Researcher: The target is the phosphatase-like domain of a beta-lactamase hydrolase-like protein: MTDDLTIYKQIYPSQCIKIAELGYCSVLNIRPDAETETQPNSCDLAHATAKANLTYHHLPFDDERLSMATVEQFAAFYRTMPKPILMFCGTGARAKLLYQSALMQGLL

The starting binder is a nanobody: DVQLVESGGGLVQAGGSLRLSCAASGFTFSDYNMYWGRQAPGKGREWVSGITWNGRLTAYAKSVKGRFTISRDNAKNTLYLQMNNLKPEDTALYYCARDADPGSLGLYWGQGTQVTVSS

Computed backbone of the complex, before any changes:
């Protein structure tokens, strides 16, 4: 467990200024686009995070099975992105599974 | 108080199958991701598998992918691990675990059930 990562539910472009003000340096979006009609697109979040001086990456993956390739890619982002990172999906559940997979395999 | 009680372990010949169960109580089971871990003699605890609260996303360690299947029955507050084509290296004490409450990343672990695979 570390202060380097917060796992959260869906965020919105209007929140990015406040996220930066709270001290976050990066946003990691693991949610595929178009899961719901009200969900912001990754491109809109990329624009809003850029205006807030936050580093942004989008690492979507399918929601049937978590591949080791995805876990390894997440670990690479985690090691290189400026911290603290705000990481999100719809409810945070997928992000928690991804983090625990990387942590318990010694990749972080 | 949170309780996780594993069962279904035992002695089985290589190539055989076992189904582990984890009975959960003291919390709303359907709100939490769940995991299986294991600890072999002389080794540290190893992550085996995980499943999201709604059952839609699963993940597996490389060593068990294709042989083990995690599932959950939220109506029965029970987590399962179906283990097929068992090998002697699968011999371990198997634990189920629950995610911590929102905003935390720790796990709550059960007591474990022993699986022994003979050659």
């Amino acid at each position: 467990m570390t202060d380097d990562l917060t796992i959260y539910k869906q965020i919105y472009p209007s929140q990015c200024i406040k996220i930066a003000e709270l001290g976050y340096c990066s946003v990691l979006n693991i949610r595929p686009d178009a899961e719901t009609e009200t969900q912001p697109n990754s491109c809109d979040l990329a624009h809003a995070t850029a205006k807030a001086n936050l580093t942004y990456h989008h690492l979507p993956f399918d929601d049937e099975r978590l591949s080791m390739a995805t876990v390894e890619q997440f670990a690479a982002f985690y090691r290189t992105m400026p911290k603290p990172i705000l990481m999100f999906c719809g409810t945070g559940a997928r992000a928690k599974l991804l983090y625990q997979s990387a942590l318990m395999q010694g990749l972080l | 108080d949170v309780q996780l009680v594993e069962s279904g372990g035992g002695l089985v010949q290589a190539g055989g199958s076992l189904r582990l169960s984890c009975a959960a109580s003291g919390f709303t089971f359907s709100d939490y991701n769940m995991y299986w871990g294991r600890q072999a003699p002389g080794k540290g605890r190893e992550w085996v598998s995980g499943i999201t609260w709604n059952g839609r996303l699963t993940a597996y360690a490389k060593s068990v992918k294709g042989r083990f299947t995690i599932s959950r029955d939220n109506a029965k507050n029970t987590l399962y691990l179906q283990m097929n084509n068992l090998k002697p290296e699968d011999t371990a004490l198997y634990y189920c675990a629950r995610d911590a409450d929102p905003g935390s990343l720790g796990l709550y672990w059960g007591q474990g059930t022993q699986v022994t695979v003979s050659s």

Where do they meet?

Modeller: All structures and outcomes here are computed predictions, not measurements. Numbering runs sequentially along each chain, without an antibody scheme. The target's helical stretch from Ala93 to Gln105 meets all three binding loops, CDR1 to CDR3, and the nanobody's framework residues Trp47 and Trp109. CDR2 also lies along the target's acidic loop, Phe61 to Leu66.

Researcher: What happens to the binder with alanine in place of Asn33, glutamate in place of Leu57 and valine in place of Pro102?

Modeller: This candidate is expected to reduce affinity sharply. Originally, Asn33 in CDR1 hydrogen-bonds to the backbone of target Ala93, Leu57 in CDR2 rests against the acidic loop, and Pro102 in CDR3 grazes target Lys96. No reliable pose emerges afterwards. A lost hydrogen bond and charge repulsion are plausible causes, but cannot be separated.

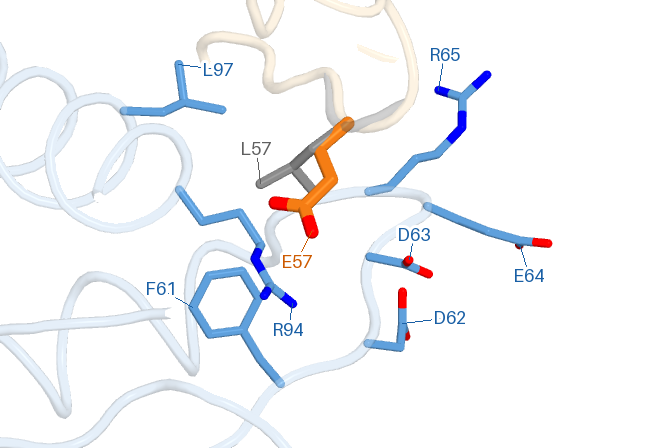
Glutamate (orange) in place of Leu57 (gray), overlaid on the earlier pose, with target residues including Phe61, Asp63 and Glu64 in blue. Here and below, any dashes link polar atoms that lie close in one sampled model; the description keeps to bonds found in a majority of the models.

Researcher: What about histidine in place of Asn33, glycine in place of Asp101 and phenylalanine in place of Leu105?

Modeller: Expected affinity falls steeply. In the starting CDR3, Leu105 touches target Ile7 and Tyr99 and bonds through its backbone to target Gln100, while Asp101 skims target Lys96. Asn33's bond is also at stake, but the candidate cannot be placed confidently, so blame stays unassigned.

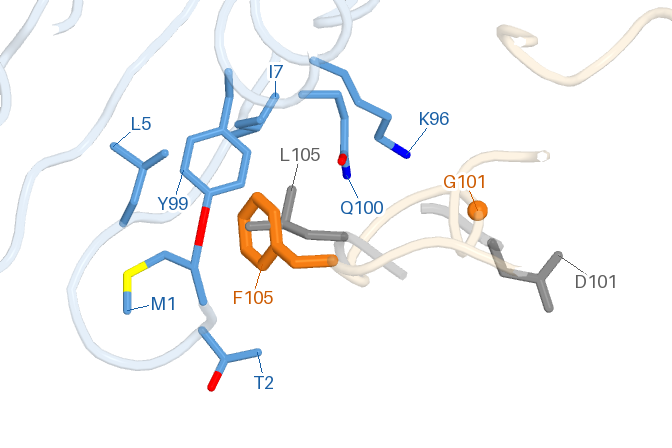
Phenylalanine in place of Leu105 and glycine in place of Asp101, with target Ile7, Lys96, Tyr99 and Gln100.

Researcher: And glutamate in place of the binder's Asp99, alone?

Modeller: That is expected to reduce affinity greatly. This CDR3 aspartate lies against target Lys96, and glutamate leaves no dependable pose. The charge is unchanged, so the extra length may fit poorly in this version of the loop.

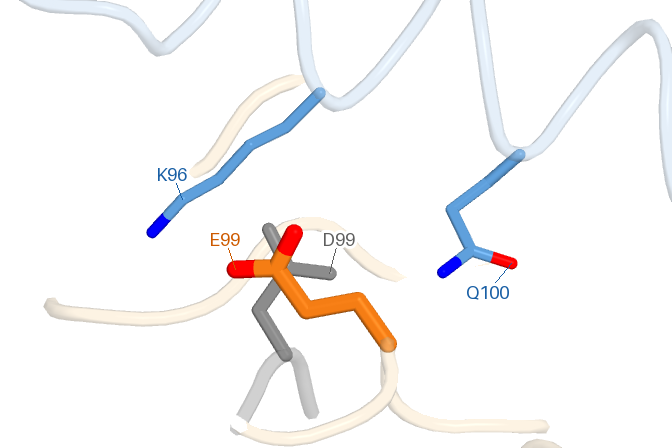
Glutamate in place of Asp99, with target Lys96 and Gln100.

Researcher: How about aspartate in place of Gly103 and valine in place of Ser104?

Modeller: The pair is expected to enhance affinity, making this the current lead. Neither new CDR3 residue contacts the target steadily; previously, Ser104 just brushed target Met1. Elsewhere, binder Tyr60 gains target Arg65, and Leu57 loses target Asp63. These contacts do not clearly explain the gain.

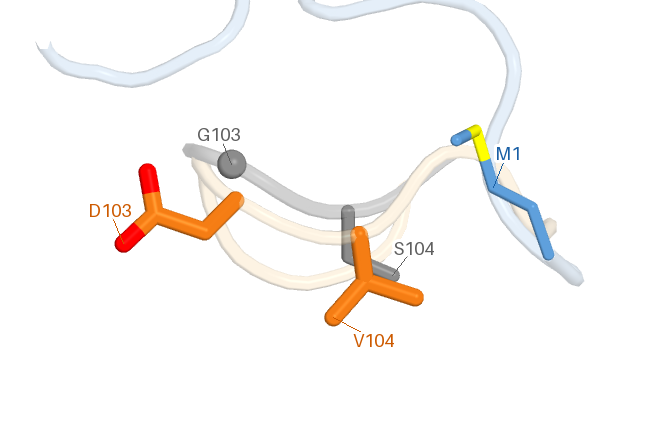
Aspartate in place of Gly103 and valine in place of Ser104, with target Met1.

Researcher: What does phenylalanine in place of both Thr52 and Thr58 do?

Modeller: A large reduction in affinity is expected. In CDR2, Thr52 sits against target Ala93, Arg94 and Leu97, while Thr58 pairs backbone to backbone with target Glu64 and Leu66. With both rings present, the pose becomes uncertain, perhaps through crowding.

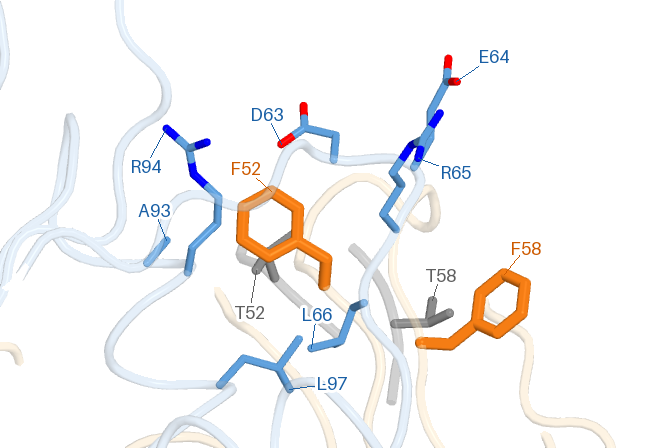
Phenylalanine in place of Thr52 and Thr58, with target Glu64, Leu66, Ala93 and Leu97.

Researcher: And aspartate in place of Trp53, phenylalanine in place of Leu57 and serine in place of Asp101?

Modeller: Together they are expected to enhance affinity, and all join the current lead. Phe57 keeps target Phe61, Glu64 and Arg94, and trades target Arg65, Leu66 and Leu97 for Asp62 and Asp63. Binder Arg56 gains a salt bridge to target Glu64, and Leu105 reaches target Leu5. Asp53 and Ser101 make only glancing contact. The broad ring and the charge pair may suit the acidic loop, though no mutation earns sole credit.

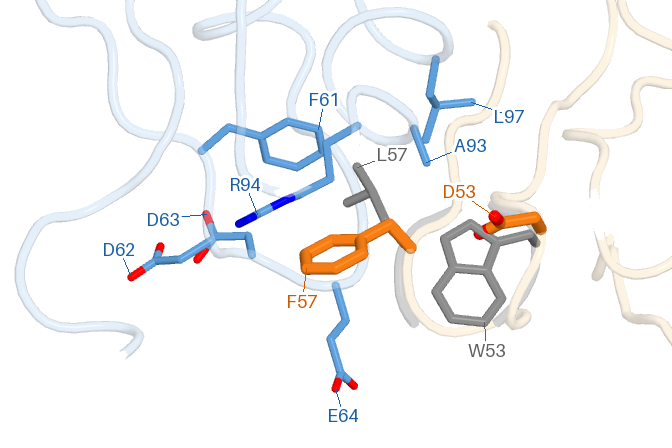
Phenylalanine in place of Leu57 and aspartate in place of Trp53, with target Phe61 to Glu64, Ala93 and Arg94.

Researcher: What about leucine in place of Pro102?

Modeller: Enhanced affinity is expected, so the current lead takes on Leu102. Proline's backbone hydrogen-bonds to target Lys96, whereas leucine has no lasting contact, and Leu105 loses target Leu5 and Ile7. The contacts do not account for the gain; removing proline's constraint might let CDR3 settle more comfortably.

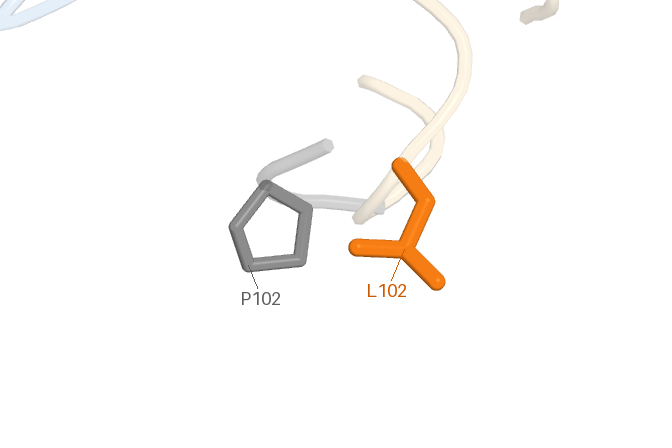
Leucine in place of Pro102, with the old binder overlaid on the new pose.

Researcher: And histidine in place of Leu107?

Modeller: This is expected to reduce affinity substantially. Leu107 in CDR3 leans on target Gln100, but histidine finds no steady partner. Binder Trp109 also loses target Met104, although binder Lys62 gains a backbone hydrogen bond with target Gln105. Leucine may help seat this edge of the interface.

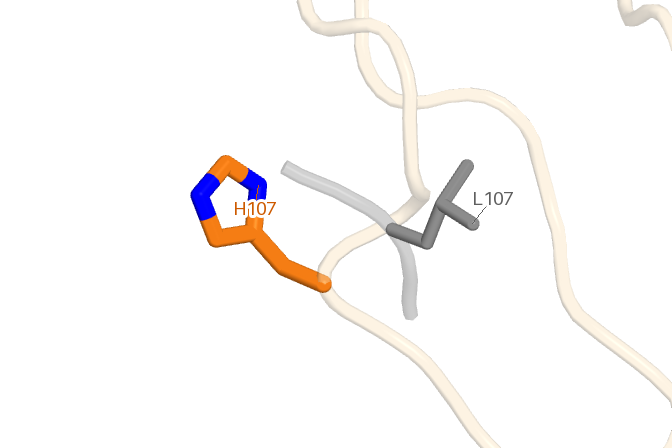
Histidine in place of Leu107, with the old binder superimposed on the new pose.

Researcher: How does aspartate in place of Phe57 fare?

Modeller: It is expected to reduce affinity. Aspartate retains target Phe61 and Arg94 but loses target Asp62, Asp63 and Glu64, and the Arg56 salt bridge disappears. A short, negative side chain probably covers less surface and repels the acidic loop.

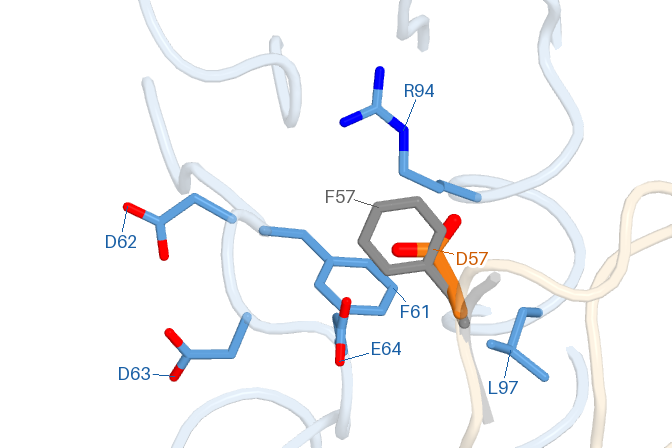
Aspartate in place of Phe57, with target Phe61 to Glu64 and Arg94.

Researcher: What does glutamate in place of Asp99 do in the current lead?

Modeller: Expected affinity is essentially unchanged, and aspartate stays. Simple contact with target Lys96 becomes a salt bridge, and binder Val104 gains target Met1. The same mutation is very costly in the starting design, so its effect appears to depend on the surrounding sequence. A new salt bridge need not bring a net benefit.

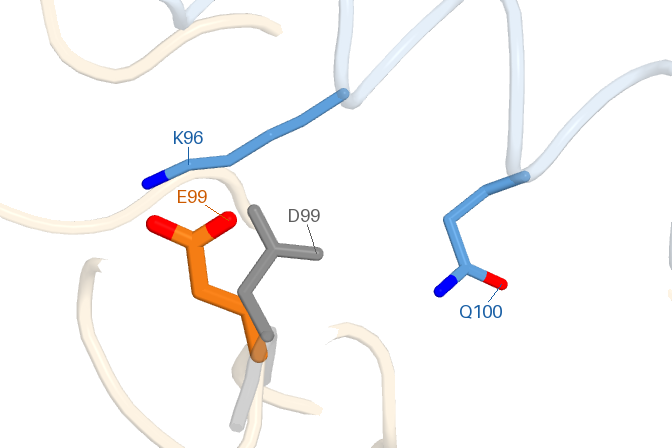
Glutamate in place of Asp99, beside target Lys96 and Gln100.

Researcher: What about leucine in place of Thr52, tyrosine in place of Ser101 and methionine in place of Val104?

Modeller: The combination is expected to reduce affinity markedly. Leu52 keeps threonine's partners, and Tyr101, like serine, only grazes target Lys96. Binder Met104 also grazes it, giving up valine's contact with target Tyr99 and backbone bond to target Gln100, which Leu105 takes over. Arg56 loses its salt bridge, and binder Ala59 loses target Leu97. A disturbed CDR2 may contribute, but no mutation is isolated.

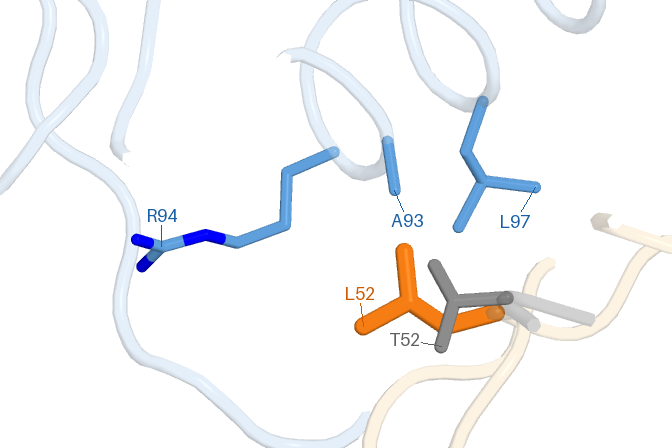
Leucine in place of Thr52, with target Ala93, Arg94 and Leu97.

Researcher: And tyrosine in place of Asn33, leucine in place of Thr58 and methionine in place of Leu105?

Modeller: Predicted affinity drops far below the current lead's. There, Asn33 bonds to target Ala93, Thr58 supplements its backbone pairing with a hydrogen bond to target Glu64's backbone, and Leu105 nestles against target Thr2, Tyr99 and Leu103. The candidate has no trustworthy pose. Replacing small polar side chains with bulky ones may disrupt those bonds.

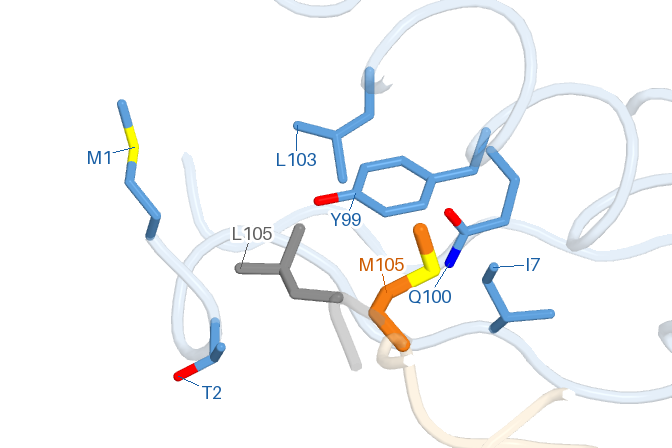
Methionine in place of Leu105, overlaid on the earlier pose, with target Thr2, Tyr99 and Leu103.

Researcher: What happens with serine back in place of Val104?

Modeller: Little change in affinity is expected, and valine remains. Serine gives up the contacts with target Tyr99 and Gln100, but Leu105 picks up a backbone bond to that glutamine and touches target Ile7. Neighbouring CDR3 residues seem able to compensate for each other.

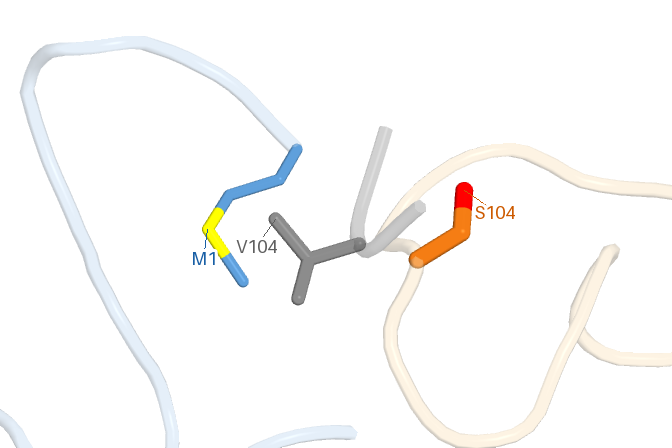
Serine in place of Val104, with target Met1 and the old binder overlaid on the new pose.

Researcher: And isoleucine in place of Thr52?

Modeller: Predicted affinity holds about level, so threonine is kept. Isoleucine touches target Ala93 and Leu97 but loses target Arg94, while Leu105 gains a backbone bond to target Gln100. Threonine's hydroxyl appears dispensable when the replacement is similarly branched.

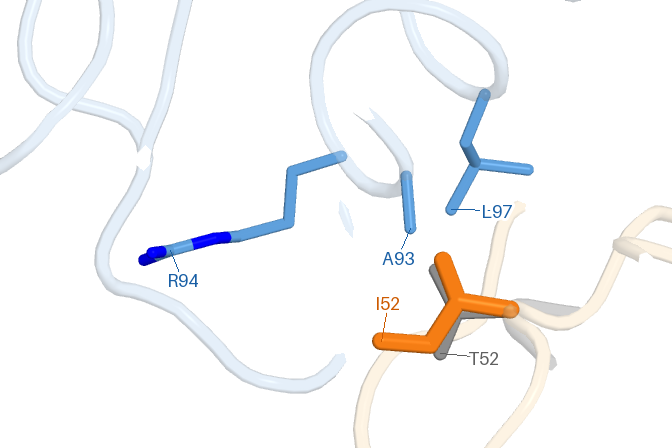
Isoleucine in place of Thr52, with target Ala93, Arg94 and Leu97.

Researcher: How about alanine in place of Asn33, glutamate in place of Phe57 and threonine in place of Asp103?

Modeller: These are expected to reduce affinity severely. Alanine cannot make asparagine's side-chain bond to target Ala93, and glutamate puts negative charge where the ring meets the acidic loop. Asp103 only brushes target Thr2, so the other mutations seem likelier causes, although no convincing pose is available to check.

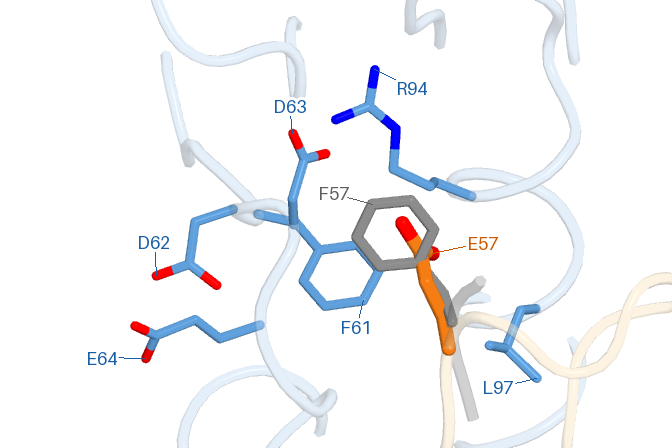
Glutamate in place of Phe57, with target Phe61 to Glu64 and Arg94.

Researcher: What about asparagine in place of Leu107?

Modeller: Greatly reduced affinity is expected. Asparagine loses leucine's contact with target Gln100, while binder Trp47 and Trp109 lose target Gln105 and Met104, respectively. Leu102 gains target Ile7 and Tyr99, evidently without compensating. As with histidine, a more polar residue seems to loosen the neighbouring framework contact.

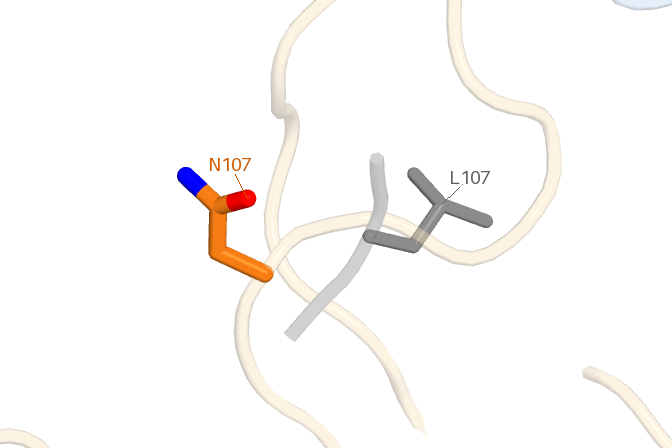
Asparagine in place of Leu107, with the old binder overlaid on the new pose.

Researcher: And leucine in place of Gly50?

Modeller: That mutation is expected to reduce affinity heavily. Gly50 in CDR2 scarcely reaches target Leu97, whereas leucine presses on target Leu97, Gln100, Ser101 and Met104. The binder shifts: Phe57 gains target Leu66 and Ser67, but Asn33 loses its hydrogen bond and Trp47 loses target Ser101 and Gln105. Glycine probably leaves room that the helix needs.

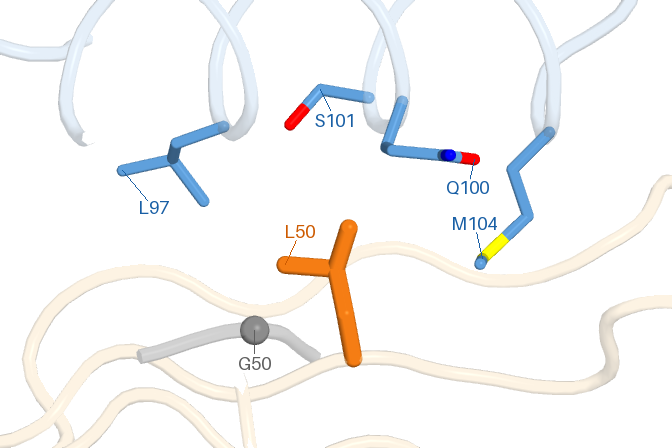
Leucine in place of Gly50, with target Leu97, Gln100, Ser101 and Met104.

Researcher: Which design is best overall?

Modeller: The current lead, carrying Asp53, Phe57, Ser101, Leu102, Asp103 and Val104. Together, these mutations are expected to enhance affinity greatly over the start, and the interface is confidently modelled.

Its sequence is: DVQLVESGGGLVQAGGSLRLSCAASGFTFSDYNMYWGRQAPGKGREWVSGITDNGRFTAYAKSVKGRFTISRDNAKNTLYLQMNNLKPEDTALYYCARDASLDVLGLYWGQGTQVTVSS

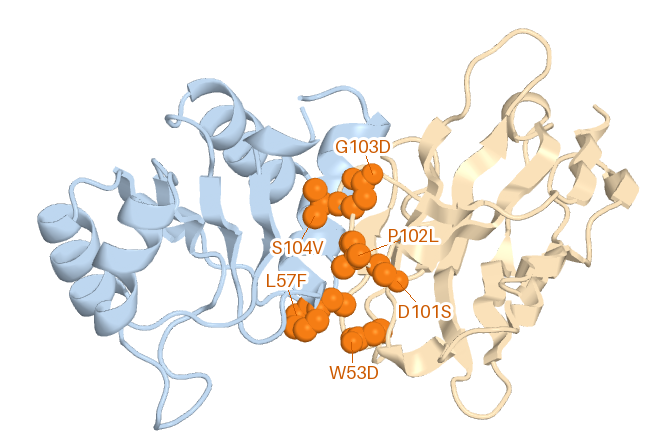
The whole final complex, with the target pale blue, the binder pale orange and side chains that differ from the start as orange spheres.

Researcher: What does this target want from a binder?

Modeller: At the target's acidic loop, the predictions favor an aromatic residue at binder position 57, Arg56 paired with target Glu64, and backbone pairing through Thr58. Along the helical stretch, they favor tiny Gly50, a compact branched threonine or isoleucine at 52, and hydrophobic Leu107, alongside framework Trp47 and Trp109 against target Met104.

The best model also keeps Asn33 bonded to target Ala93 and Leu105 against target Tyr99, though neither is ever mutated alone. Binder Asp99 is the safer partner for target Lys96, since glutamate is tolerated only in the later background, while binder position 104 accepts valine or serine.

The predictions argue against negative charge at binder position 57, polar replacements at 107 and bulk at 50, where added contact comes with a shifted pose and lower expected affinity.